# Fitting an antibody to a bacterial transcriptional regulator

How does an antibody cover a surface where greasy side chains, charges and bare backbone lie side by side? This site, on a DNA-binding transcriptional regulator from Gammaproteobacteria, mixed all three across helix, loop and strand. Burying hydrophobic groups is generally favorable, but polar groups stripped of water need new partners.

Target sequence: MDIFISKKMRNFILLAQTNNIARAAEKIHMTASPFGKSIAALEEQIGYTLFTRKDNNISLNKAGQELYQKLFPVYQRLSAIDNEIHNSGRRSREIG

Starting antibody Fv: VH: EVQLVQSGAEVKKPGESLKISCKGSGYTFARSVIGWVRQMPGKGLEWMGYIRLVFDVTRYSEKFKVQVTISADKSISTAYLQWSSLKASDTAMYYCARDMPGRKDEGGMDVWGQGTLVTVSS VL: DIVMTQTPLSLSVTPGQPASISCRSSQSVVNGDGINYLHWYLQKPGQSPQLLIYEASNRASGVPDRFSGSGSGTDFTLKISRVEAEDVGVYYCMQDEEYPYTFGQGTKVEIK

This is the structural model for those sequences.
Amino acid sequence: MDIFISKKMRNFILLAQTNNIARAAEKIHMTASPFGKSIAALEEQIGYTLFTRKDNNISLNKAGQELYQKLFPVYQRLSAIDNEIHNSGRRSREIG
Amino acid sequence: EVQLVQSGAEVKKPGESLKISCKGSGYTFARSVIGWVRQMPGKGLEWMGYIRLVFDVTRYSEKFKVQVTISADKSISTAYLQWSSLKASDTAMYYCARDMPGRKDEGGMDVWGQGTLVTVSS
Amino acid sequence: DIVMTQTPLSLSVTPGQPASISCRSSQSVVNGDGINYLHWYLQKPGQSPQLLIYEASNRASGVPDRFSGSGSGTDFTLKISRVEAEDVGVYYCMQDEEYPYTFGQGTKVEIK
Repeated sequence: MDIFISKKMRNFILLAQTNNIARAAEKIHMTASPFGKSIAALEEQIGYTLFTRKDNNISLNKAGQELYQKLFPVYQRLSAIDNEIHNSGRRSREIG
Repeated sequence: EVQLVQSGAEVKKPGESLKISCKGSGYTFARSVIGWVRQMPGKGLEWMGYIRLVFDVTRYSEKFKVQVTISADKSISTAYLQWSSLKASDTAMYYCARDMPGRKDEGGMDVWGQGTLVTVSS
Repeated sequence: DIVMTQTPLSLSVTPGQPASISCRSSQSVVNGDGINYLHWYLQKPGQSPQLLIYEASNRASGVPDRFSGSGSGTDFTLKISRVEAEDVGVYYCMQDEEYPYTFGQGTKVEIK
């Protein structure tokens, strides 16, 4: 469970990396329909489509590639911070 | 009414800097893509690059990448095209044009500015 | 870069007669979504370009139905069923499938 990463950011990154709604949804124990709706909601909020279909796959379009390039470094940094906090919490005692 | 209004004609000397503007009105400017198109005297249209305002991402044709800077100020709905050092070969008409990606009933650059004539001569 | 080649480069038409302009791309302008990222613009004398046809075959808002576009992949055609005096100008095809976006050389249409 990510502390600082929104569900929309996570789902966007997963879809961008897998190019498959069903595979992306599976990684977080969701079915394809609610995952697809999450992506559609993100696109509606931004006002842009971010993905295009390529045969039986889905891939980033131009806007999606630009967003991914901006978001992925941030996503990586937030994930690293989250891992640091979880590791500190497991080995550390509360400091009064 | 959706409009793009460009700054007025410019007469410059080689080596001078220049920044021309493109102001959008009648729509949500910050969700658009503003492209820049050059037309040299008696010649066709050349795509120079764009700014996707929702992400503040610029893209350039390689031909223009080091020659111009594309930017915007969303608070005043204005995009810019800028030269640090003009050359006589920069003499041309410059258009801005709007693309609104993701609209169901639209594609391409559907709204154009009136153009800014830039003349660079010694 | 995708090279867009228009033929003819110049066209002289008797009023009321049809006109046809070809645009060929050096590689496909169809994305995986099946859309042809090919557009047609008209630049009337002394004016800014205006969008006529987007995505190969869709007329832009306010464009008369005497204008039609067709084609797919690499071969595209703009047709004017009955040329009118207001149709004079230079017609450009343009692709925005792949960077850099590129225009054809233009086809000048004149009334004979």

Every structure and verdict on binding here came from computation, not measurement. Residues are numbered sequentially along each chain, and each mutant was built on and compared with the best design so far, called the reference.

## 1. Heavy-chain R31 and light-chain N31

Swapping R to V at heavy-chain position 31 and N to G at light-chain position 31 lowered predicted affinity. In CDR-H1, valine kept the arginine's backbone hydrogen bond to target Y48. The light-chain glycine grazed target K54, where asparagine had no lasting contact. These contacts did not explain the loss.

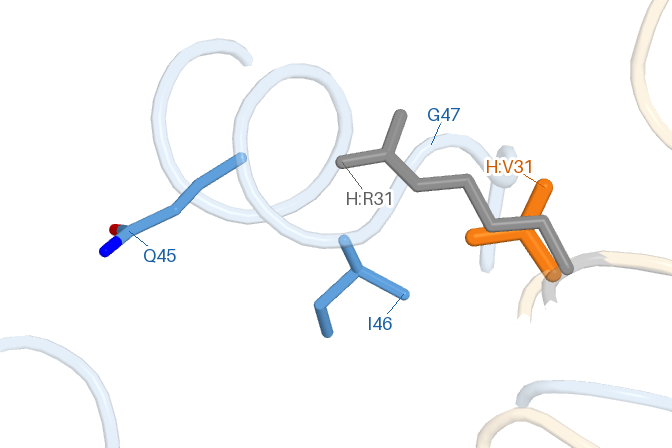
The swap of R to V at heavy-chain position 31, with the old side chain gray, the new one orange and target Q45, I46 and G47 blue. In every panel, a dashed line is a polar contact in that particular model; the text counts only contacts that most of the models share.

## 2. Heavy-chain V33 and light-chain V30

Together, V to P at heavy-chain position 33 and V to L at light-chain position 30 were predicted to destabilize the complex severely. The heavy-chain valine had only brushed target Y48, and the light-chain one had no regular partner, yet the mutant could not be placed reliably. Proline may have distorted CDR-H1, though it was not tested alone.

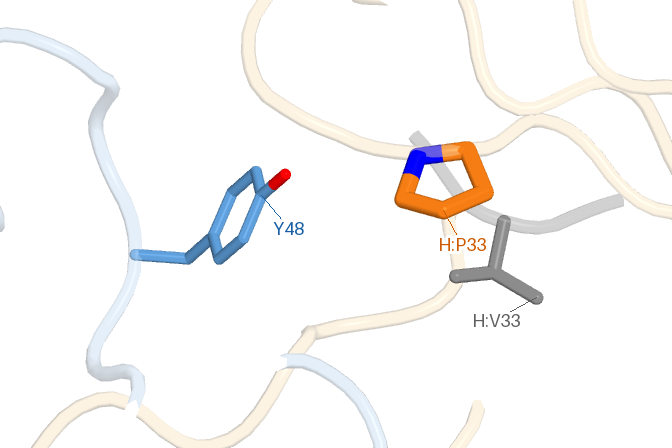
V to P at heavy-chain position 33, beside target Y48.

## 3. Heavy-chain T28 and V54

With the heavy-chain swaps T to N at position 28 and V to I at position 54, predicted affinity was higher. Position 28 had no steady contact before or after. In CDR-H2, valine had rested against target Y48, and isoleucine, one carbon larger, also reached target I46. Fuller hydrophobic contact was a plausible but unproven cause. Both swaps entered the reference.

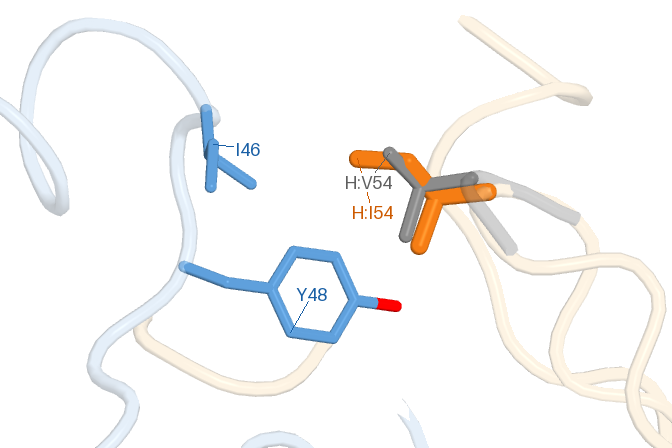
V to I at heavy-chain position 54, with target I46 and Y48.

## 4. Heavy-chain F55 and V57

Changing F to Y at position 55 and V to Y at position 57 of the heavy chain was expected to reduce affinity sharply. The phenylalanine had nestled against target A63 and L67, and the valine against target E66. No dependable binding geometry emerged. A hydroxyl facing hydrophobic residues, or a bulky ring replacing valine, could have been responsible.

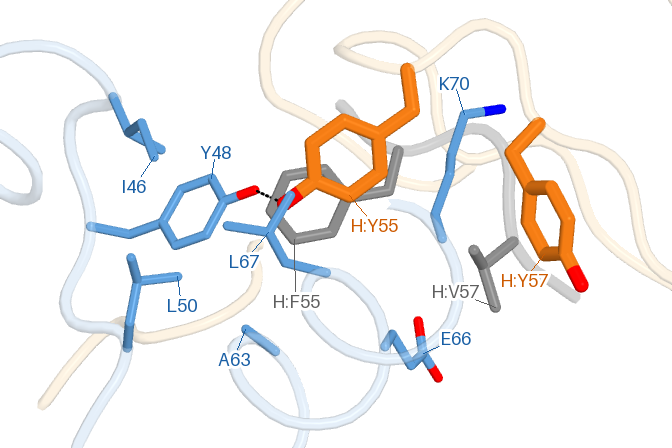
F to Y at heavy-chain position 55 and V to Y at 57, near target A63, E66, L67 and K70.

## 5. Heavy-chain R52 and V57

Predicted affinity was far lower after R to F at heavy-chain position 52 and V to Y at position 57. The arginine had lain against target Y48, A63 and E66, forming a salt bridge with E66, which the valine also touched. The mutant's placement was uncertain. Phenylalanine cannot pair with a carboxylate, but the tyrosine, shared with the previous mutant, was also suspect.

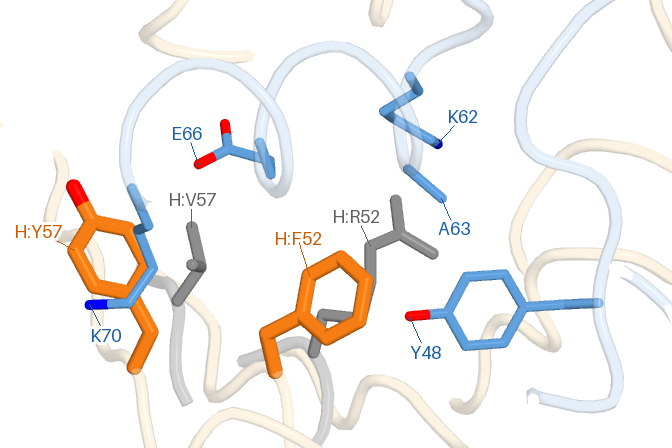
R to F at heavy-chain position 52 and V to Y at 57, near target Y48, A63 and E66.

## 6. Heavy-chain R52 and I54

A heavy chain carrying R to G at position 52 and I to L at position 54 was predicted to destabilize the complex greatly. No trustworthy pose remained. Glycine removed the side chain that had paired with target E66, while leucine changed the branching that had fitted target I46 and Y48. The missing arginine seemed the likelier cause.

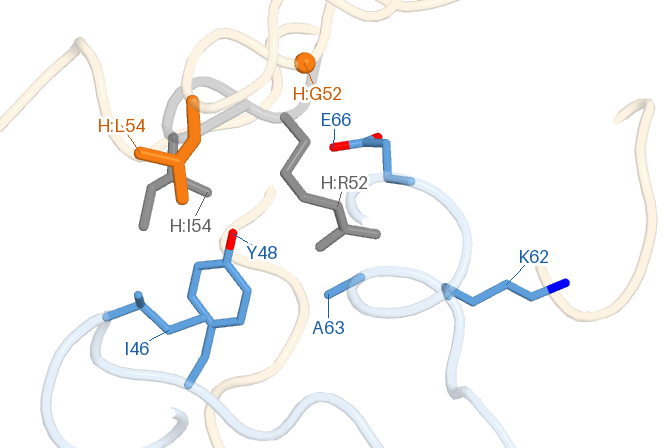
R to G at heavy-chain position 52 and I to L at 54, with target I46, Y48 and E66.

## 7. Heavy-chain R31 and S32

The heavy-chain swaps R to L at position 31 and S to I at position 32 were expected to reduce affinity. Leucine kept the backbone bond to target Y48 and leaned on that residue, while position 32 still only skimmed it. However, the reference's arginine also hydrogen-bonded to the backbone of target I46. That bond disappeared, and added hydrophobic contact apparently did not compensate.

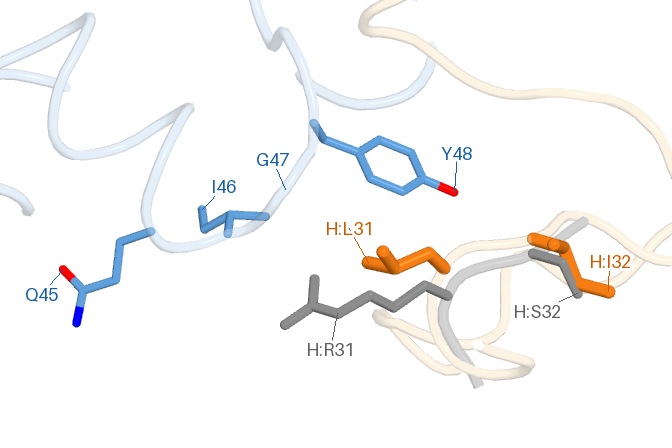
R to L at heavy-chain position 31 and S to I at 32, along target Q45 through Y48.

## 8. Heavy-chain Y50

On its own, Y to V at heavy-chain position 50 lowered predicted affinity. Tyrosine had hydrogen-bonded to target E66, whereas the short, nonpolar valine made no consistent contact. This suggested that the glutamate benefited from a neutral donor alongside its salt bridge.

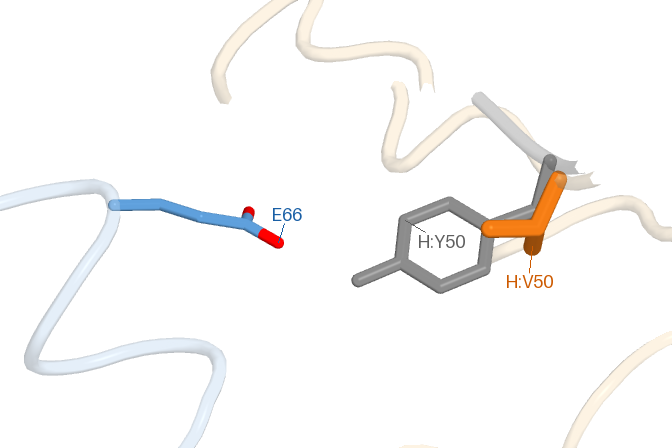
Y to V at heavy-chain position 50, opposite target E66.

## 9. Heavy-chain I54 and F55

Combining I to Y at heavy-chain position 54 with F to V at position 55 gave much lower predicted affinity. The antibody sat differently: tyrosine lay against target Y68, and valine glanced off target Q17 and Y68. Both positions lost their former partners, including target I46, Y48, A63 and L67. The original patch probably could not accommodate the aromatic and branched side chains in reverse order.

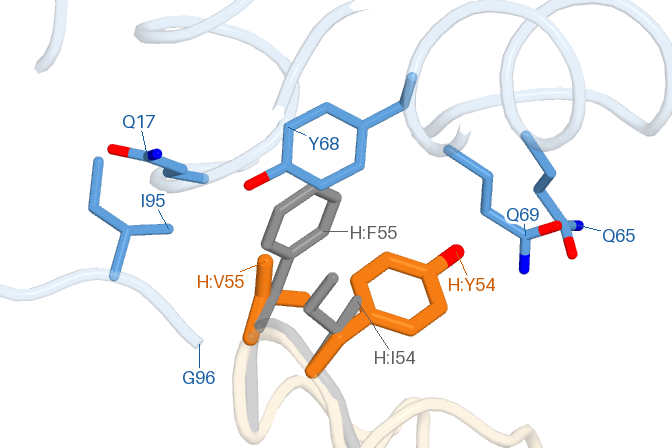
I to Y at heavy-chain position 54 and F to V at 55, near target Q17 and Y68, with the old binder overlaid on the new pose.

## 10. Heavy-chain P101 and light-chain Y101

Predicted affinity was essentially unchanged by P to I at heavy-chain position 101 plus Y to W at light-chain position 101. Their respective contacts with target Y48 and K62 loosened, and heavy-chain R52 came off Y48. Meanwhile, heavy-chain V33 settled against Y48, heavy-chain R103 hydrogen-bonded to it, and heavy-chain R31 bonded to the backbone of target Q45. Gains and losses seemed to cancel, and neither swap was kept.

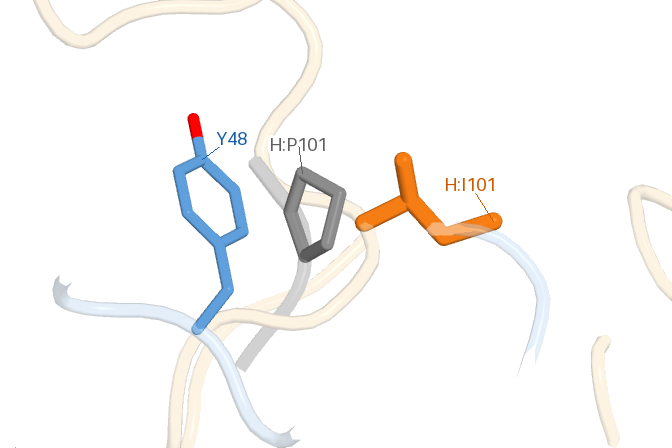
P to I at heavy-chain position 101, beside target Y48.

## 11. Heavy-chain V33 and light-chain Y37

Pairing V to T at heavy-chain position 33 with Y to E at light-chain position 37 was predicted to stabilize the complex. Threonine, shaped like valine but bearing a hydroxyl, turned a faint touch on target Y48 into a hydrogen bond. The glutamate, like its predecessor, had no steady target partner.

Elsewhere, heavy-chain R31 gained a bond to the backbone of target Q45, and light-chain D33 to that of target R53. Threonine offered the most direct explanation, but the glutamate may have helped by repositioning CDR-L1. Both were carried forward.

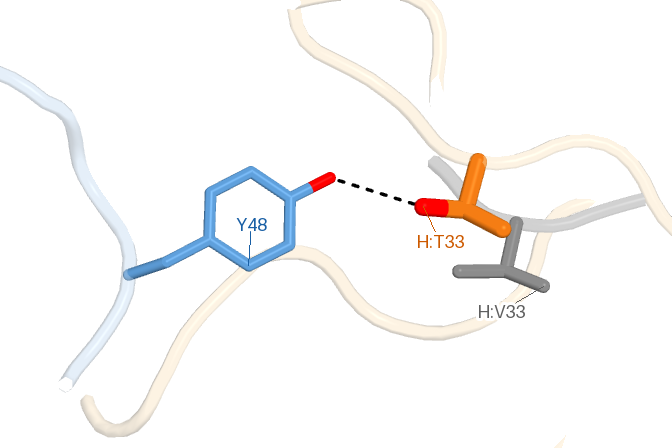
V to T at heavy-chain position 33, next to target Y48.

## 12. Heavy-chain I54 and M100

Reverting I to V at heavy-chain position 54, along with M to L at position 100, left predicted affinity about level. Valine held target Y48 but lost I46, and position 100 stayed unengaged. Either the isoleucine's extra reach mattered less than mutant 3 suggested, or leucine compensated indirectly. The reference stood.

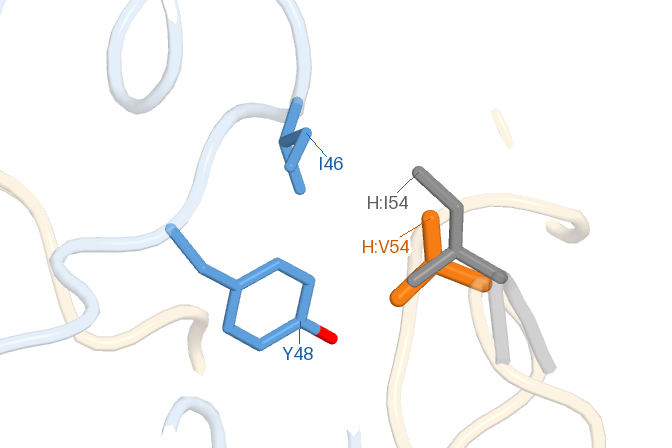
I to V at heavy-chain position 54, with target I46 and Y48.

## 13. Heavy-chain R52

The lone swap of R to H at heavy-chain position 52 was expected to reduce affinity drastically. The antibody no longer had a well-defined position on the target. Histidine, shorter and mostly uncharged at neutral pH, probably could neither sustain the salt bridge to target E66 nor span Y48 and A63. Unlike mutants 5 and 6, this one isolated the arginine's importance.

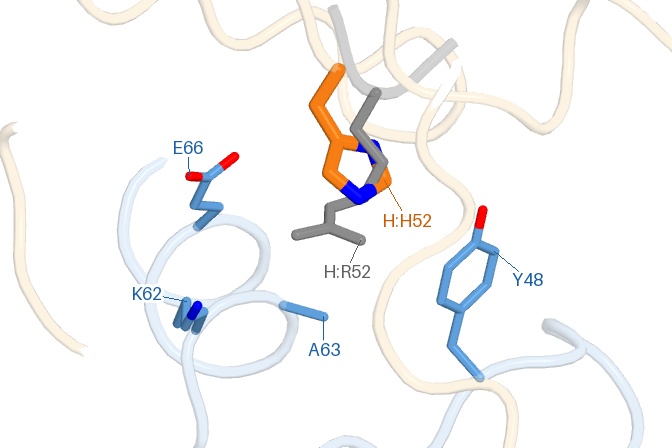
R to H at heavy-chain position 52, among target Y48, K62, A63 and E66.

## 14. Heavy-chain P101

Changing P to D at heavy-chain position 101 was expected to enhance affinity. Proline had lightly touched target G47 and Y48, and aspartate was similarly marginal against target Y48 and K62. The new bonds came from its CDR-H3 neighbors: heavy-chain G102 paired backbone to backbone with target T49, and heavy-chain R103 hydrogen-bonded to Y48 and the backbone of G47.

Removing proline may have freed the loop, although isoleucine here brought no net gain in mutant 10, among different residues. Aspartate's polarity, or its charge near target K62, may therefore also have mattered. This mutant became the reference.

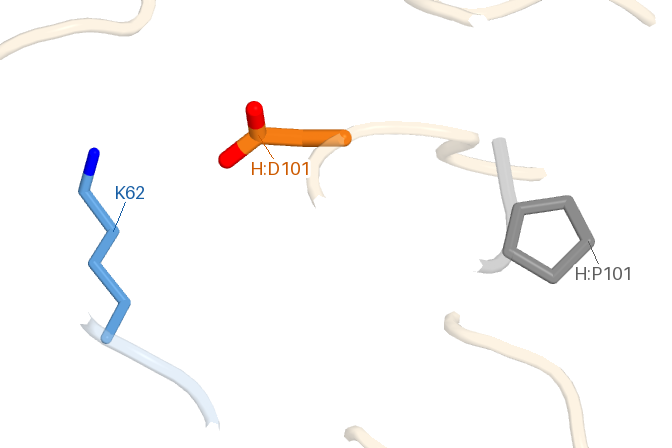
P to D at heavy-chain position 101, near target K62, with the old binder overlaid on the new pose.

## 15. Heavy-chain F55

Predicted affinity fell steeply with F to N at heavy-chain position 55. The ring had covered target I46, A63 and L67, while its backbone bonded to target K70. No convincing arrangement was found with asparagine, which was presumably too small and polar for that hydrophobic patch.

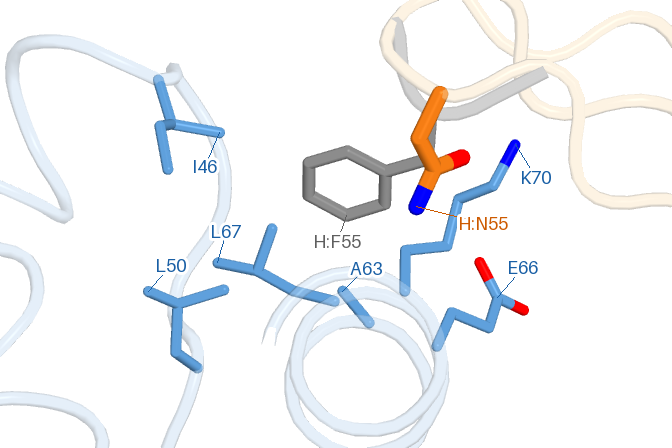
F to N at heavy-chain position 55, near target I46, A63, L67 and K70, with the mutant overlaid on the earlier pose.

## 16. Heavy-chain R31

Swapping R to K at heavy-chain position 31 made little difference to predicted affinity. Lysine retained the bond to the backbone of target Q45 and its own backbone bond to target Y48, but lost the one to I46. Since the valine and leucine mutants had fared worse, albeit with companion swaps, a long, positive donor seemed to suit this spot. Arginine stayed.

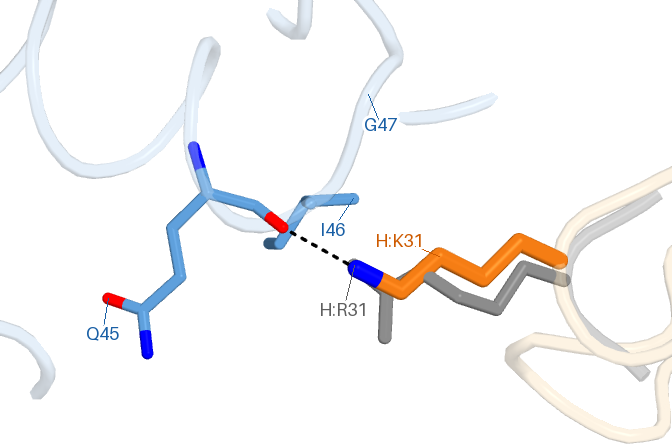
R to K at heavy-chain position 31, alongside target Q45, I46 and G47.

## The resulting design

Mutant 14 was the best overall, with a confidently modelled interface and far higher predicted affinity than the start. It carried heavy-chain N28, T33, I54 and D101, plus light-chain E37.

Final sequences: VH: EVQLVQSGAEVKKPGESLKISCKGSGYNFARSTIGWVRQMPGKGLEWMGYIRLIFDVTRYSEKFKVQVTISADKSISTAYLQWSSLKASDTAMYYCARDMDGRKDEGGMDVWGQGTLVTVSS VL: DIVMTQTPLSLSVTPGQPASISCRSSQSVVNGDGINELHWYLQKPGQSPQLLIYEASNRASGVPDRFSGSGSGTDFTLKISRVEAEDVGVYYCMQDEEYPYTFGQGTKVEIK

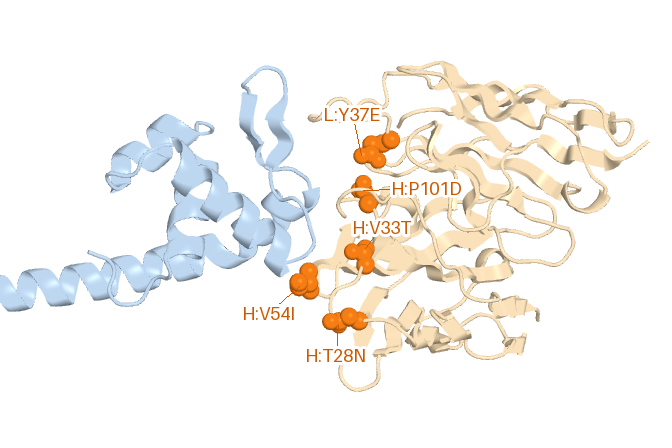
The whole final complex, with the target pale blue, the antibody pale orange and side chains that differ from the start as orange spheres.

## What this target wanted

The predictions favored a CDR-H2 core matching both charge and grease. At heavy-chain position 52, that meant arginine paired with target E66, supported by a hydrogen bond from heavy-chain Y50. At heavy-chain position 55, it meant a nonpolar ring over target I46, A63 and L67, flanked by compact, branched side chains at 54 and 57.

Around the target stretch from Q45 to T49, they favored hydrogen bonding from the heavy chain: arginine or lysine at 31, a small hydroxyl-bearing residue at 33, and aspartate at 101, with G102 and R103 making the bonds. The light chain surrounded target K62 with D96, E97, Y99 and Y101, though these went largely untested.

The clearest things to avoid were replacing heavy-chain R52 or F55 and shortening Y50. On the weaker evidence of paired swaps, the predictions also disfavored heavy chains with proline at 33, tyrosine at 54 or 57, or a purely hydrophobic side chain at 31.